User: How can an antibody cover a surface where acidic side chains, costly to strip of water, lie beside greasy ones? The target is the anaerobic benzoate catabolism transcriptional regulator from Haemophilus, possibly just one domain of it.

Target: MNNVKQSAHKQRYIFAKNMRKVRRWKDISQETLALTAGVSRTYIGEVERGERAVSIDIMGKIADTLEIELFELLKEEFDKNFL

Starting antibody Fv: VH: EVQLVESGGGLIQPGGSLRLSCAASGLTLRYYFMHWVRQAPGKGLEWVSVLRSSGETNYADSVKGRFTISRNNSKNTLYLQMNSLRAEDTAIYYCARGFLHGLDSWGQGTLVTVSS VL: DIQMTQSPSSVSASVGDRVTITCRASQGINIAVAWYQQKPGKAPQLLIYANRILQSGVPPRFSGSGSGTDFTLTITSLQPEDFASYYCQQSTYSYAHTFGGGTKVEIK

Folding the sequences together gives this model.
């Protein structure tokens, strides 16, 4: 947990949750996602836990690697739309 | 143990239509980008189309307006509807799954021959 | 669309040789490059994805390298089963997933 809880825009947590769901559905480890997206494993872990303010460029790389539209990862009701 | 099995190929006259099927097992199609790739006899691989997990589609310029990629989620089957066929569409047609910047699973292909 | 220019179109080589195949993209594609092997009468098989990561079961004599627009597949010690055709592919999400023209590796 961060040493001081900071107010973050809700989209950080929406992206984190949706990213983790797609990654797990495709049976991709955090390490494999990091390697194929060109970022560190630590960075991926932080993003998925909602602990990092991820840039749009990195979000794009993650979406490309997972072969899913970035806008899908930003939807509040991802499960309904994906299913 | 992902398996992709194409079917529906055959001999057809120019101007005709044909629908290819790709039955999938070991994966749920709608979660992946699914592709059609073709190979004319003695030639290289040519990407034909992708159906994105969102339902959006992209096509090679050579088939745009004539071919339609689609899926039936309940049957876990990918389709390629081919209309206004030409001799240059003669090829083995493969379906393939997109995964981590590669096409990691391929079917064995189905032959389409467009000839008088 | 992004064009992939693959060279050479063919190479004659002996068992044990080092073989290098190149692909050039018409614009930068980061690491969205894959390499495939195809034996006669068979479907292509993925060798390398995300530029340099070997698919499960692919021998370590295969490697991918490069960045930006220039990418290379290397076979460090050619084996009898490696005589096949090889293709690169770009898979950048926003564009068509085009293939290089292929390289036929033949026994000398």
């Amino acid at each position: 947990m961060n040493n001081v809880k900071q107010s973050a825009h809700k989209q950080r947590y929406i992206f984190a949750k949706n990213m983790r769901k797609v990654r797990r559905w495709k049976d991709i480890s955090q390490e494999t996602l990091a390697l194929t997206a060109g970022v560190s494993r630590t960075y991926i872990g932080e993003v998925e836990r909602g602990e990092r303010a991820v840039s749009i460029d990195i979000m794009g790389k993650i979406a490309d690697t997972l072969e899913i539209e970035l806008f899908e990862l930003l939807k509040e009701e991802f499960d309904k739309n994906f299913l | 143990e992902v398996q992709l099995v194409e079917s529906g190929g055959g001999l057809i006259q120019p101007g005709g239509s044909l629908r290819l099927s790709c039955a999938a097992s070991g994966l749920t199609l709608r979660y992946y980008f699914m592709h059609w790739v073709r190979q004319a006899p003695g030639k290289g691989l040519e990407w034909v189309s992708v159906l994105r997990s969102s339902g959006e589609t992209n096509y090679a310029d050579s088939v745009k307006g004539r071919f339609t990629i689609s899926r039936n989620n309940s049957k876990n089957t990918l389709y390629l509807q081919m209309n206004s066929l030409r001799a240059e569409d003669t090829a083995i047609y493969y379906c393939a799954r997109g995964f981590l910047h590669g096409l990691d699973s391929w079917g064995q292909g189905t032959l389409v021959t467009v000839s008088s | 669309d992004i064009q992939m220019t693959q060279s050479p179109s063919s190479v004659s080589a002996s068992v044990g040789d080092r073989v290098t195949i190149t692909c050039r993209a018409s614009q930068g594609i980061n690491i969205a490059v894959a390499w495939y092997q195809q034996k006669p009468g068979k479907a292509p098989q993925l060798l390398i994805y995300a530029n340099r990561i070997l698919q499960s079961g692919v021998p370590p004599r295969f490697s991918g390298s490069g960045s930006g627009t220039d990418f290379t597949l290397t076979i460090t010690s050619l084996q009898p089963e490696d005589f096949a055709s090889y293709y690169c592919q770009q898979s950048t999400y926003s564009y068509a997933h085009t293939f290089g023209g292929g390289t036929k590796v033949e026994i000398k």

Expert: It has to bury nonpolar surface while leaving polar groups a partner or access to water. All structures and binding outcomes here are computed, not measured. HC and LC mark the antibody's heavy and light chains, each numbered sequentially rather than by an antibody scheme. Each mutant is built on and compared with the reference, the best design so far.

User: HC F33 in CDR-H1 lies against target E67 and I68, and LC I53 in CDR-L2 against target L35. What do HC F33->R and LC I53->V do?

Expert: The mutant is a poorer predicted binder, with no reliable pose. Arginine might seem suited to the nearby acids, but losing the ring or shortening the isoleucine may cost packing.

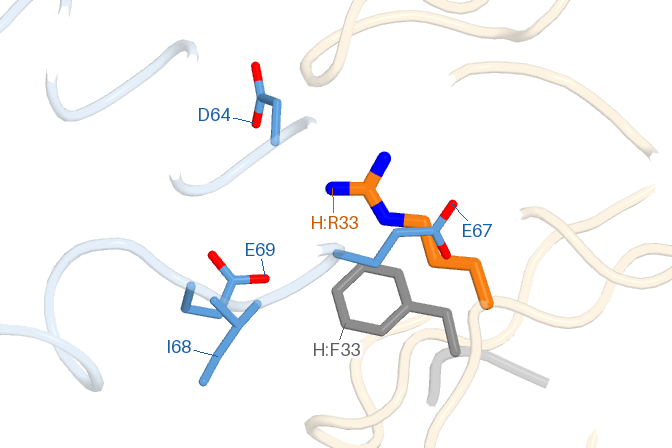
HC F33->R near target D64, E67, I68 and E69, with the old side chain gray, the new one orange and target residues blue. In every panel, a dashed line is a polar contact in that particular model; some don't hold up in repeat predictions, and the text doesn't count them.

User: What about LC V33->L in CDR-L1 and LC H97->Y in CDR-L3? Neither original residue keeps a contact with the target.

Expert: The pair is predicted to be tolerated, with binding about unchanged, and is not carried forward. The replacements make no lasting contact either, which probably explains it.

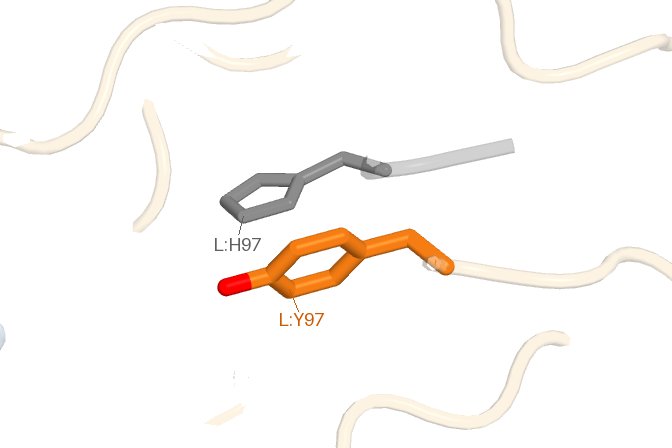
LC H97->Y, with no target residue near enough to draw.

User: HC Y31 in CDR-H1 touches target W25, F82 and L83, and its backbone bonds to K26. HC H101 in CDR-H3 touches target D64 and hydrogen-bonds to T65. What if HC Y31->D and H101->D join HC F33->L, beside target E67 and I68?

Expert: Binding is expected to be far weaker, and the complex cannot be placed with confidence. Removing rings while adding negative charge near an acidic stretch is a plausible cause.

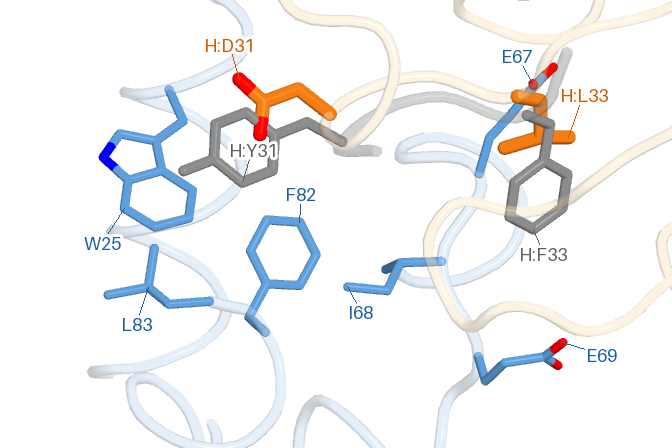
HC Y31->D and F33->L, overlaid on the reference pose, with target W25, E67, I68, E69, F82 and L83.

User: At those same CDR-H1 contacts, how do HC Y31->L and F33->Y fare?

Expert: The modelled interface improves greatly, and this becomes the reference. HC L31 retains target W25, F82 and the K26 bond but gives up L83, while HC Y33 still covers target E67 and I68. The HC H101 backbone now bonds to target E67, and LC S94 touches that glutamate and bonds to the target D64 backbone. LC Y49 eases off target T36. The pair may seat the antibody better along the acidic stretch, though neither mutation can be credited alone.

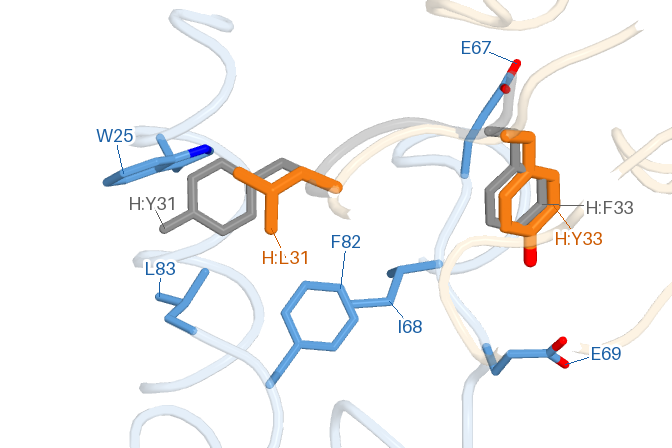
HC Y31->L and F33->Y with target W25, E67, I68, E69, F82 and L83.

User: HC L100 in CDR-H3 rests on target I28 and T36, and LC I53 on target L35. What follows from HC L100->Q and LC I53->T?

Expert: A much poorer predicted binder, without a dependable pose. Both mutations put polar groups against largely nonpolar surface, which probably undermines packing.

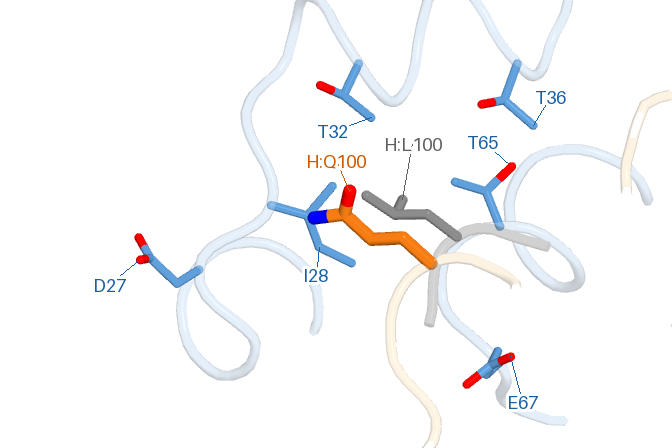
HC L100->Q with target D27, I28, T32, T36, T65 and E67.

User: Consider HC L31->Y, HC F99->I and LC Y93->F. The leucine touches target W25 and F82. The phenylalanine, in CDR-H3, touches target I28 and bonds through its backbone to E67. The tyrosine, in CDR-L3, grazes target D64.

Expert: Together they are predicted to be severely damaging. HC Y31 trades target F82 for L83, HC I99 keeps its backbone bond but leaves target I28, and LC F93 remains marginal. HC H101 switches its bond from target T65 to the D64 backbone, LC S94 loses its contacts, and LC I53 gains target T36. The lost hydrophobic packing may contribute.

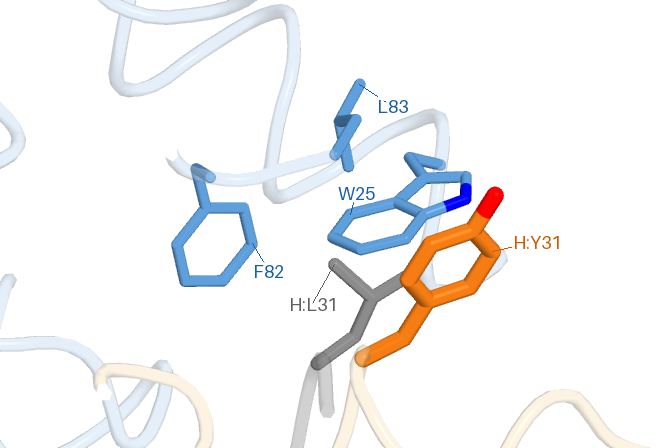
HC L31->Y with target W25, F82 and L83.

User: HC R30 in CDR-H1 bonds to the target F82 backbone. What about HC R30->K with HC L31->W, by target W25 and F82, and LC Y93->K, by target D64?

Expert: This mutant is expected to be a weaker binder. HC K30 bonds to the target N81 backbone and touches N81 and F82, HC W31 additionally reaches target V22 and F78, and LC K93 only brushes target D64. However, HC S54 loses its hold on target E69. The bulky indole may gain local contact at the expense of fit elsewhere.

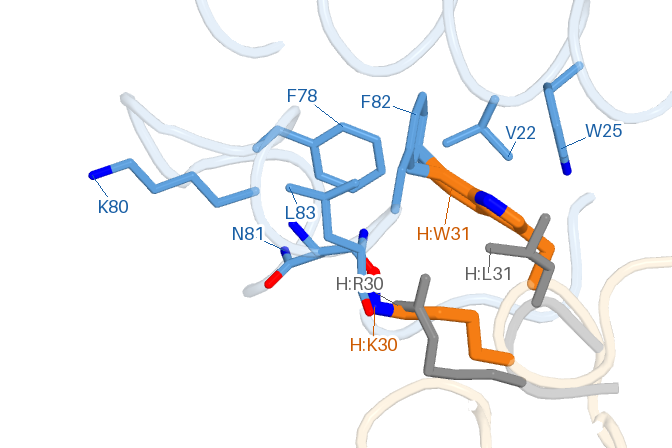
HC L31->W and R30->K with target V22, W25, F78, N81 and F82.

User: HC Y33 covers target E67 and I68, HC R52 in CDR-H2 forms a salt bridge with target E69, and HC G102 in CDR-H3 skims target E67. What do HC Y33->F, R52->A and G102->K do?

Expert: The modelled interface deteriorates sharply, leaving no trustworthy pose. Alanine cannot make the salt bridge, a likely cost, but the missing hydroxyl or crowding by lysine could also matter.

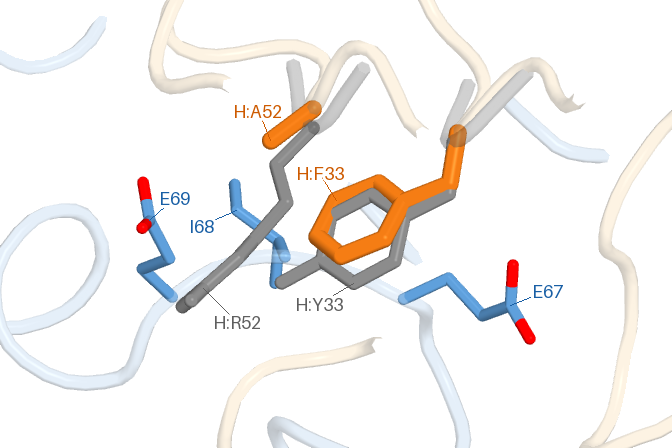
HC Y33->F and R52->A with target E67, I68 and E69.

User: And HC G98->Y, L100->R and G102->K? Both CDR-H3 glycines just reach target E67, while the leucine sits on target I28 and T36.

Expert: Predicted binding is far poorer, and the geometry is uncertain. Large side chains may crowd or reshape the loop, and arginine brings charge to a nonpolar contact.

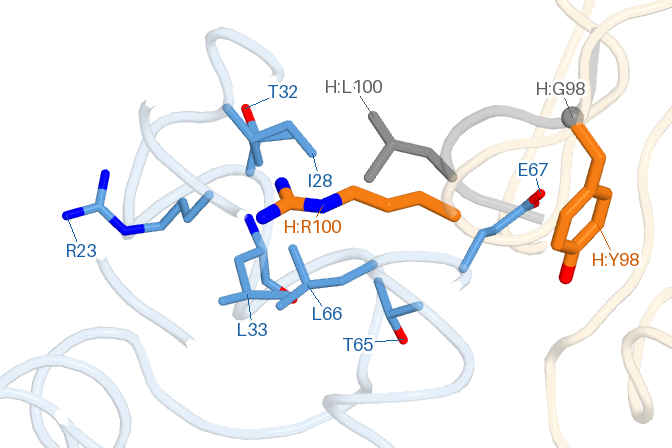
HC L100->R and G98->Y, overlaid on the reference pose, with target R23, I28, T32, L33, T65, L66 and E67.

User: HC S53 in CDR-H2 touches target F82, and HC F99 and L100 share target I28. How about HC S53->L, F99->G and L100->E?

Expert: The combination is predicted to be highly damaging, and no convincing pose emerges. It probably strips the hydrophobic cover from target I28 while bringing another carboxylate near the target's own.

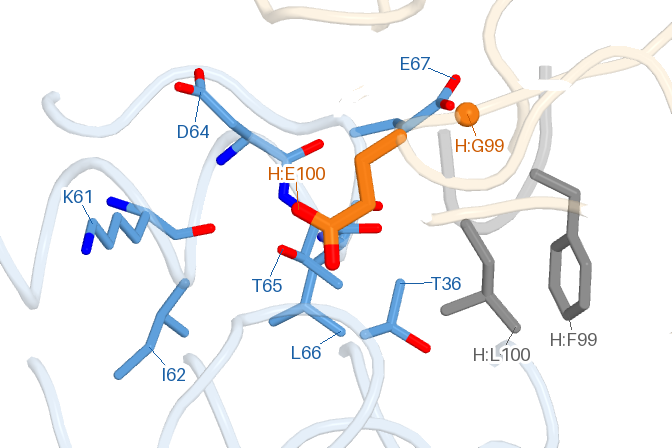
HC L100->E and F99->G, overlaid on the reference pose, with target T36, K61, I62, D64, T65, L66 and E67.

User: What does HC F99->L do alone, where the ring meets target I28 and the backbone bonds to E67?

Expert: It gives a better predicted binder, which becomes the reference. HC L99 keeps both contacts and adds target K26. HC L100 gains target T65, and LC I53 gains target T36. Leucine seems to fit here better than the flat ring. HC H101 moves its bond from target T65 to the D64 backbone, and LC S94 loses its contacts. Both shifts also occur in the mutant with HC I99, so they do not explain the opposite outcomes.

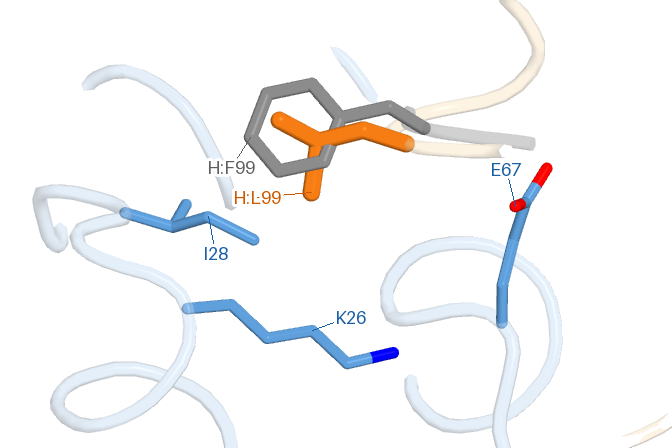
HC F99->L with target K26, I28 and E67.

User: HC Y32 in CDR-H1 leans on target K26, and HC S54 in CDR-H2 on target E69 and F71. What about HC Y32->D and S54->T?

Expert: A much weaker binder is expected, with no well-defined pose. Aspartate could in principle pair with lysine, but may not replace a ring lying along it. Threonine's extra methyl might also crowd its neighbours.

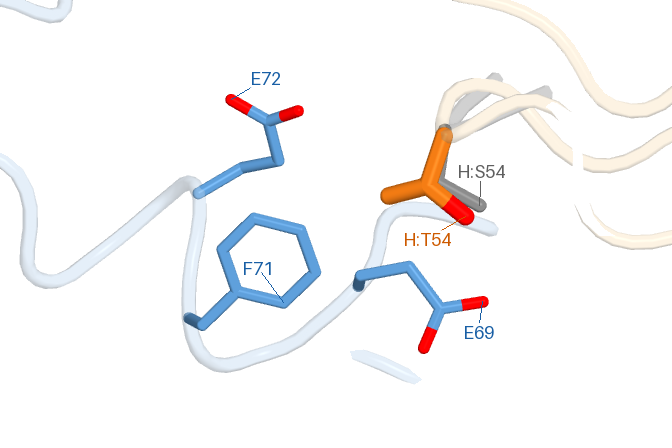
HC S54->T with target E69, F71 and E72.

User: Framework residue LC Y49 lightly touches target T32 and T36. How does LC Y49->R fare with HC L31->I, at target W25 and F82?

Expert: The modelled interface deteriorates. HC I31 adds packing on target K26 and HC R30 gains a bond to the target F82 backbone, while LC R49 only grazes target T32. HC L100 loses target T65, and HC H101 loses its bond to target D64. These CDR-H3 losses may outweigh the gains.

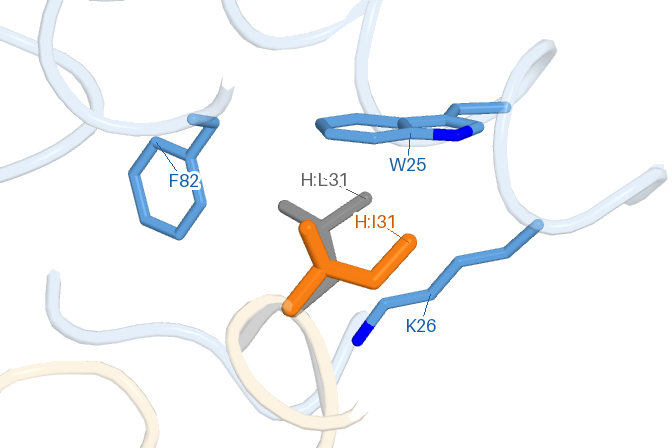
HC L31->I with target W25, K26 and F82.

User: Suppose HC L31->R, at that same patch, comes with LC A32->H in CDR-L1 and LC S94->G in CDR-L3. Neither LC residue currently holds a target contact.

Expert: The set is predicted to be advantageous and becomes the reference. HC R31 keeps target W25, F82 and the K26 bond, and adds a hydrogen bond to the F82 backbone. LC H32 bonds to the target T36 backbone, LC G94 brushes target D64 and E67, and LC I53 leaves target T36. Arginine's hydrocarbon stem may stand in for leucine while the new bonds add grip, but the individual contributions are unresolved.

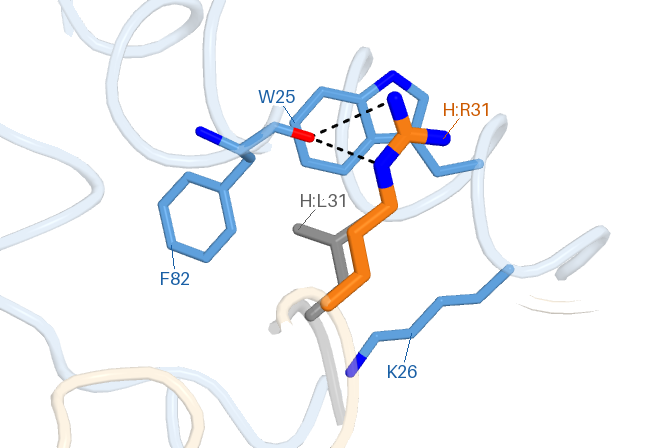
HC L31->R with target W25, K26 and F82.

User: HC Y33 now bonds to the target I68 backbone as well as covering E67 and I68. What about HC Y33->K with LC Y49->A and G94->M, which skim target T32 and T36, and D64 and E67, respectively?

Expert: That mutant is a far poorer predicted binder, and its placement is unreliable. Lysine's charge probably cannot replace the ring and hydroxyl, although either LC mutation could contribute.

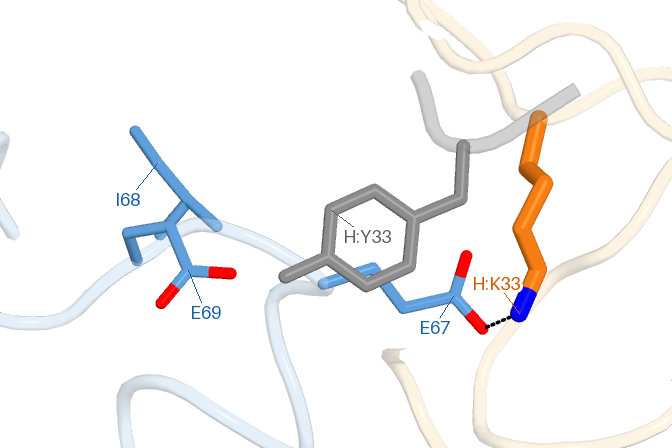
HC Y33->K with target E67, I68 and E69.

User: Which design comes out best overall?

Expert: The one carrying HC Y31->R, F33->Y and F99->L with LC A32->H and S94->G. It is expected to be a far stronger binder than the start, and its interface is modelled with confidence.

Its sequence: VH: EVQLVESGGGLIQPGGSLRLSCAASGLTLRRYYMHWVRQAPGKGLEWVSVLRSSGETNYADSVKGRFTISRNNSKNTLYLQMNSLRAEDTAIYYCARGLLHGLDSWGQGTLVTVSS VL: DIQMTQSPSSVSASVGDRVTITCRASQGINIHVAWYQQKPGKAPQLLIYANRILQSGVPPRFSGSGSGTDFTLTITSLQPEDFASYYCQQSTYGYAHTFGGGTKVEIK

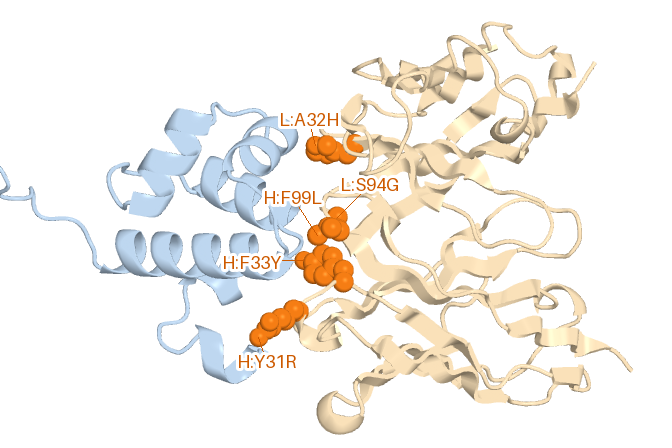
The whole final complex, with the target pale blue, the antibody pale orange and side chains that differ from the start as orange spheres.

User: What does this target want from a binder?

Expert: The predictions favor hydrophobic packing edged with hydrogen bonds, often to the target's backbone. Leucines at HC 99 and 100 cover target I28, tyrosine at HC 33 lies over target E67 and I68, and HC R52 pairs with target E69, supported by the small HC S54. HC Y32 rests on target K26. At HC 31, the favored designs have leucine or arginine against target W25 and F82, and histidine at LC 32 offers a bond to the target T36 backbone.

They disfavor mutants that replace the rings at HC 32 or 33 with charges, make HC 100 polar, or put bulk on the CDR-H3 glycines. Simply adding positive charge near the acids is not enough. Only HC F99->L is examined alone, so the other preferences are inferences from combined mutations.